User: The target is a bacterial SMI1/KNR4 family protein: MNVPEEYRRFACREYFEDGWSTRGHFDEASQTLVIVPLEHSCVTDETNFFAIGRSGVGGIDFGYRADHEGLWAYHPIDQEFQFMAPTVAALVEGWCTGKLSV

The starting nanobody, numbered sequentially, is: QVQLQESGGGLVQPGGSLRLSCAASGFTDNNYVMSWVRQAPGEGREWVSSIVVANGIIWYADSVKGRFTIARDNVKNTLYLLMDSLKSDDTAVYYCAKRALRVSPSGPDYWGQGTQVTVSS

All structures and binding effects here are computed, not measured.

Binder L101 makes a backbone hydrogen bond with target F83. How does L101F compare with the parent?

Model: Its predicted affinity falls short. No reliable binding mode emerges, so the cause is unclear, though a rigid ring may fit poorly here.

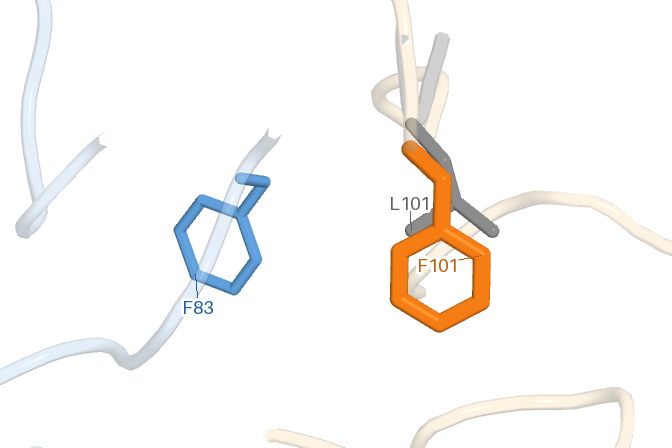
L101F beside target F83, with the old side chain gray, the new orange and the target blue. These views use one predicted model apiece and draw its polar contacts as dashes; some don't hold up in repeat predictions, and the text doesn't count them.

User: Binder A54 and P108 have no stable target contacts. Is the effect of A54I+P108R positive, negative or null?

Model: Positive in the predictions, making this the parent. Neither new residue holds the target steadily. Binder R99 gains contact with target F83, but the contacts don't reveal which mutation helps.

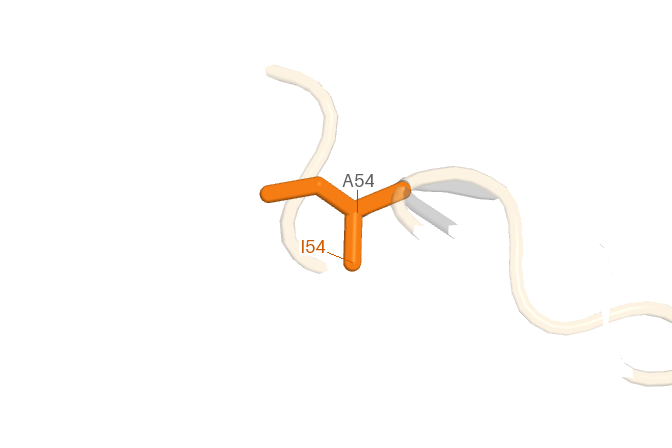
A54I, with no target residue near enough to draw.

User: Binder W59 rests against target F83, A85, P86 and A90, while P105 meets target R65 and F81. Does W59A+P105V improve or spoil binding?

Model: Seemingly neither, as modelled, so the parent stays. The binder shifts, and A59 keeps only target P86. V105 touches target Y74, Q79 and F81, pairing backbones with Q79. Those gains may offset losing the tryptophan's broad surface.

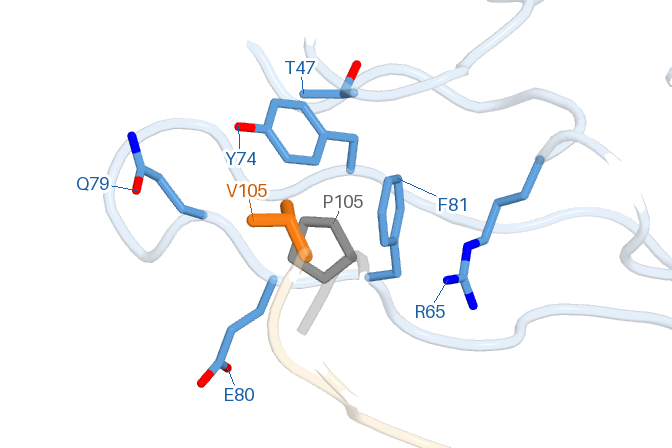
P105V among target R65, Y74, Q79 and F81.

User: Binder R99 hydrogen-bonds to target E69's backbone and lies against W72 and F83. Where does R99Y stand?

Model: Behind the parent in predicted binding. Y99 meets target H68 and W72, but the binder moves, and L101 switches backbone partner from target F83 to F81. That altered pairing may be the cost.

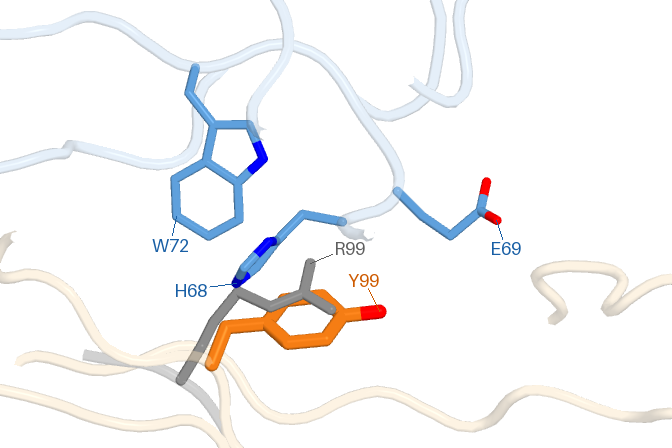
R99Y near target H68, E69 and W72, with the old binder laid onto the new pose.

User: Binder V103 pairs backbones with target F81, and D109 hydrogen-bonds to target H68. Is V103P+D109Y bad news?

Model: Yes, predicted binding is far worse, with no dependable placement. Proline lacks the amide hydrogen used in strand pairing, a plausible cause, although D109Y may contribute.

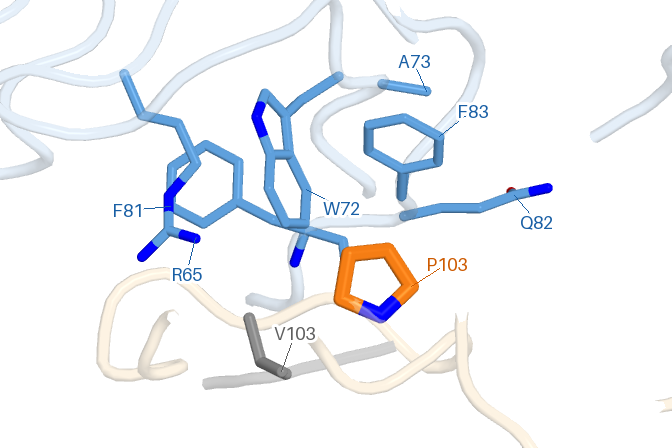
V103P laid onto the parent's pose, near target R65, W72 and F81.

User: Binder R102 touches target H75 and Q82 and forms salt bridges with D78 and E80; V103 bonds to target F81. How does R102S+V103T compare?

Model: It falls short in computed affinity. T103 preserves the backbone bond, but S102 offers only a hydrogen bond to target E80. Losing the positive charge beside two acids probably hurts.

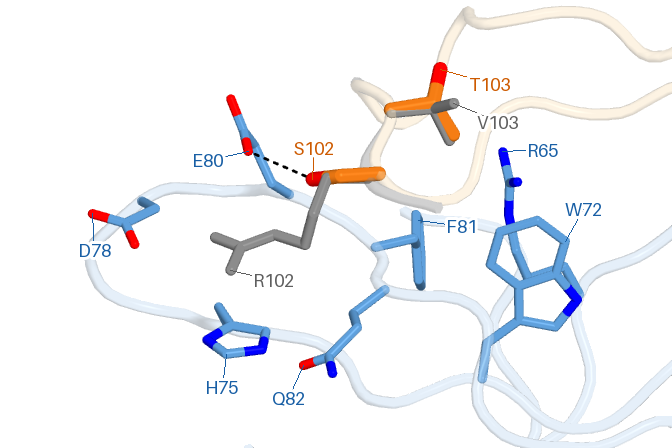
R102S+V103T near target D78, E80 and F81.

User: Next to salt-bridging R102, binder S104 grazes target R65 and Q79. What is the effect of R102H+S104R?

Model: Negative, by prediction. H102 contacts target E80 and Q82, and R104 hydrogen-bonds to target D78's backbone. Neither restores the salt bridges, suggesting that shorter, mostly neutral histidine substitutes poorly for arginine.

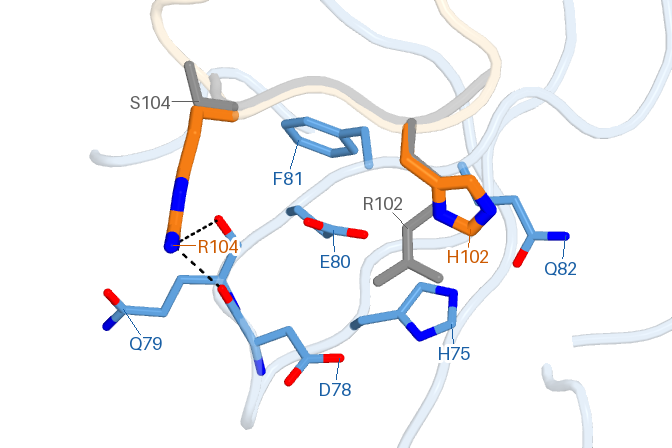
R102H+S104R near target D78, E80 and Q82.

User: Binder L101 bonds to target F83, and P105 contacts target R65 and F81. Does L101M+P105Y help or harm binding?

Model: It is expected to do neither, so the parent stays. Both backbone bonds survive, M101 leans on target F83, and Y105 reaches target T47 and N48. The extra contacts bring no evident benefit.

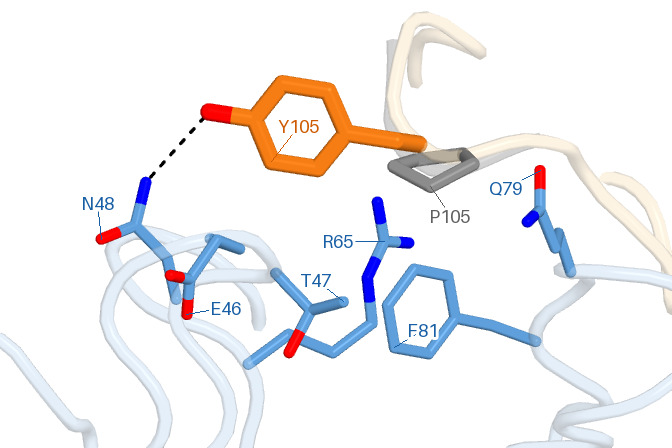
P105Y near target T47, N48, R65 and F81.

User: Binder L101 and D109 hydrogen-bond to target F83 and H68, respectively. Where does L101G+D109S stand?

Model: Far behind in predicted binding, without a trustworthy pose. Glycine may loosen the pairing backbone, and serine may lose the histidine contact, but their effects can't be separated.

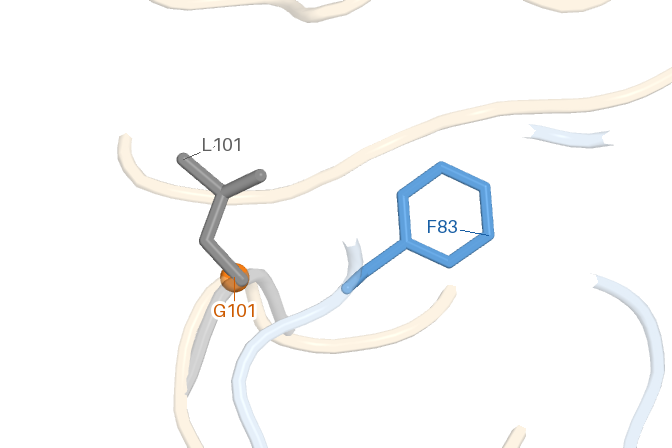
L101G beside target F83.

User: Binder R99 contacts target E69, W72 and F83, while D109 bonds to target H68. Is R99N+D109G bad news?

Model: Yes, modelled binding drops sharply, and the mutant can't be placed with confidence. Shortening both side chains plausibly removes support around the target's H68 and E69 loop.

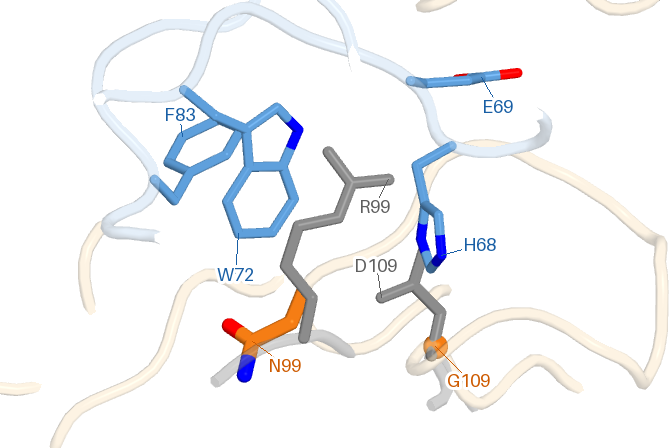
R99N+D109G laid onto the parent's pose, near target H68, E69, W72 and F83.

User: Binder V103 holds target F81 through its backbone. How does V103D compare?

Model: It outperforms the parent in predicted affinity and replaces it. D103 keeps that bond and adds a salt bridge to target R65, probably the main benefit. The backbones of binder S104 and G107 now bond to target R65 and H68, respectively, although R102 loses its bridge to target D78.

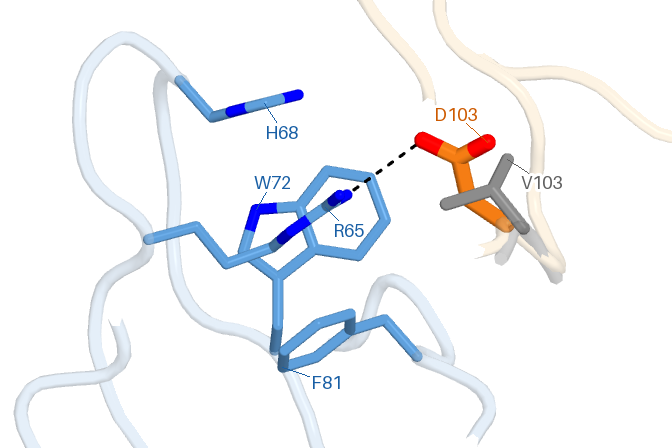
V103D among target R65, H68, W72 and F81.

User: Binder L101 and D103 pair with target F83 and F81, and D103 also bridges to target R65. What is the effect of L101E+D103V?

Model: Strongly negative, as computed. Both backbone pairings persist and V103 touches target W72, but the salt bridge goes, along with the bonds from binder S104 and G107. The drop seems larger than reversion alone would give, so glutamate probably suits position 101 poorly.

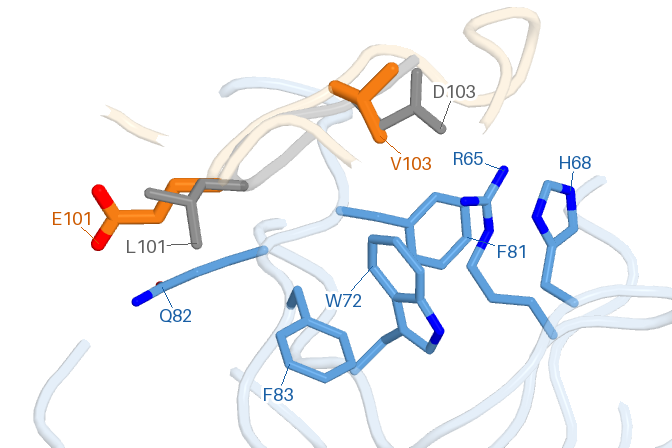
L101E+D103V near target R65, W72, F81 and F83.

User: Binder R99 now lies against target W72 and F83, and R108 brushes target H68. Does R99Y+R108K improve or spoil binding?

Model: It improves predicted binding and becomes the parent. Y99 nestles against target E69, W72 and F83, K108 remains peripheral, and binder R45 gains a salt bridge to target E69. Since R99Y alone hurts in an earlier parent, the ring's fit may depend on D103, K108 or both.

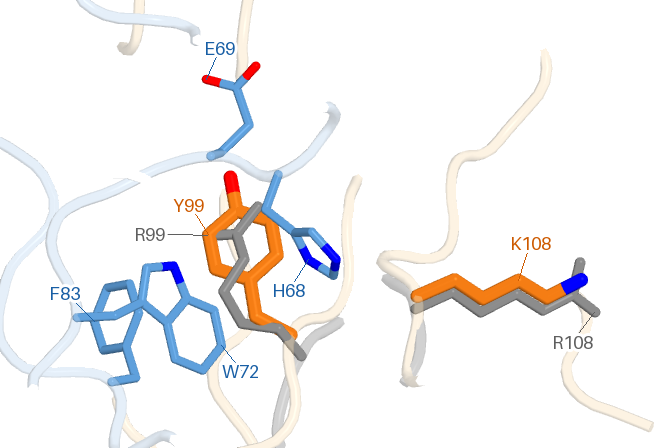
R99Y+R108K near target H68, E69, W72 and F83.

User: The backbones of binder S104 and G107 bond to target R65 and H68. Where does S104F+G107N stand?

Model: Behind the parent, by prediction. Those bonds remain, F104 touches target E80, and N107 adds a backbone bond to target R65. However, binder D109 loses its hydrogen bond to target H68, perhaps because bulkier residues reshape the loop.

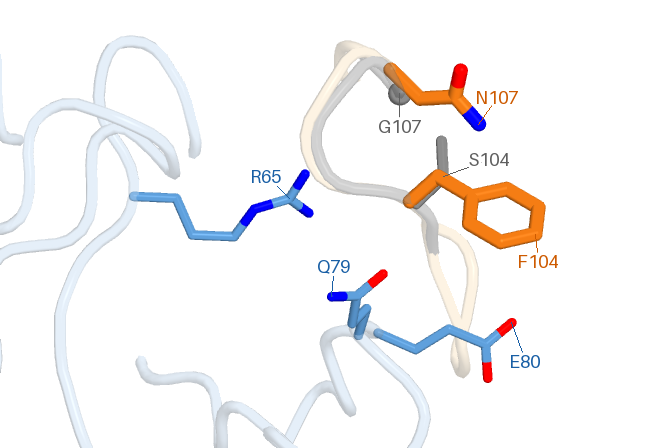
S104F+G107N near target R65, Q79 and E80.

User: Binder A100 skims target W72 and F83, while D103 engages target R65, W72 and F81. Is A100S+D103T bad news?

Model: Yes, expected binding weakens. S100 remains marginal, and T103 keeps only the backbone bond to target F81. Binder S104, G107 and D109 also lose hydrogen bonds, again suggesting that the aspartate's salt bridge organizes the loop.

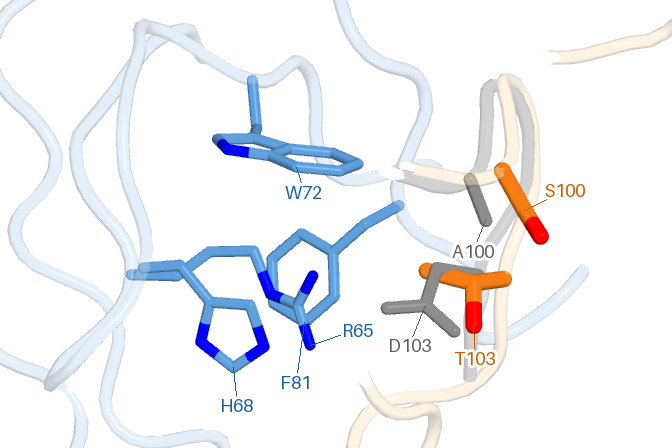
A100S+D103T near target R65, H68, W72 and F81.

User: Binder Y99 sits against target E69, W72 and F83. How does Y99L compare?

Model: It closely matches the parent's predicted affinity, and Y99 stays. L99 touches the same residues, though binder R45 loses its salt bridge. Nonpolar bulk apparently suffices here without a ring.

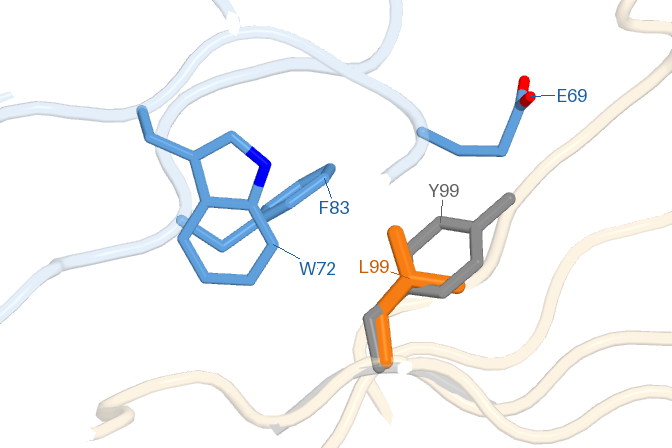
Y99L against target E69, W72 and F83.

User: Which design is best overall?

Model: The one carrying A54I+R99Y+V103D+P108K, predicted to bind far better than the start: QVQLQESGGGLVQPGGSLRLSCAASGFTDNNYVMSWVRQAPGEGREWVSSIVVINGIIWYADSVKGRFTIARDNVKNTLYLLMDSLKSDDTAVYYCAKYALRDSPSGKDYWGQGTQVTVSS

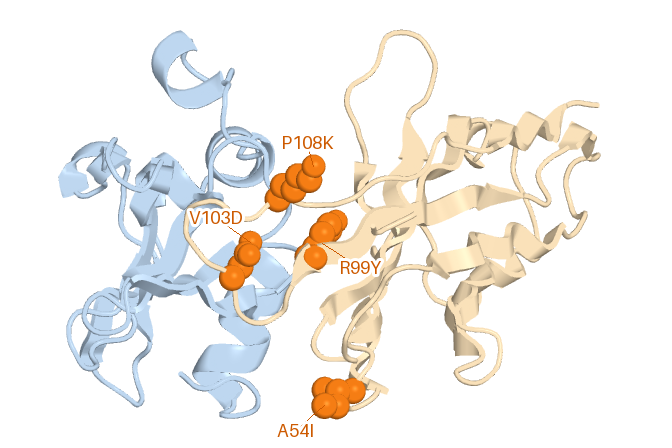
The final complex, target pale blue and binder pale orange, with side chains differing from the start as orange spheres.

User: What does this target want from a binder?

Model: The predictions favor a CDR3 loop whose positions 101 and 103 pair backbones with the target strand at F83 and F81. Complementary charges accompany that pairing: aspartate at 103 for target R65, the clearest single gain, and arginine at 102 for target E80. In this setting, tyrosine or leucine at 99 covers target W72 and F83, while binder G107 and D109 hold target H68. Outside CDR3, binder V33, W47 and W59 cover the target from F83 to T87, though W59A is tolerated alongside P105V.

Position 101 appears to prefer leucine or perhaps methionine, and phenylalanine is disfavored. On the less certain evidence of paired mutations, the predictions also discourage glycine or glutamate at 101, proline at 103, removing the charges at 102 or 109, and enlarging 104 and 107 together.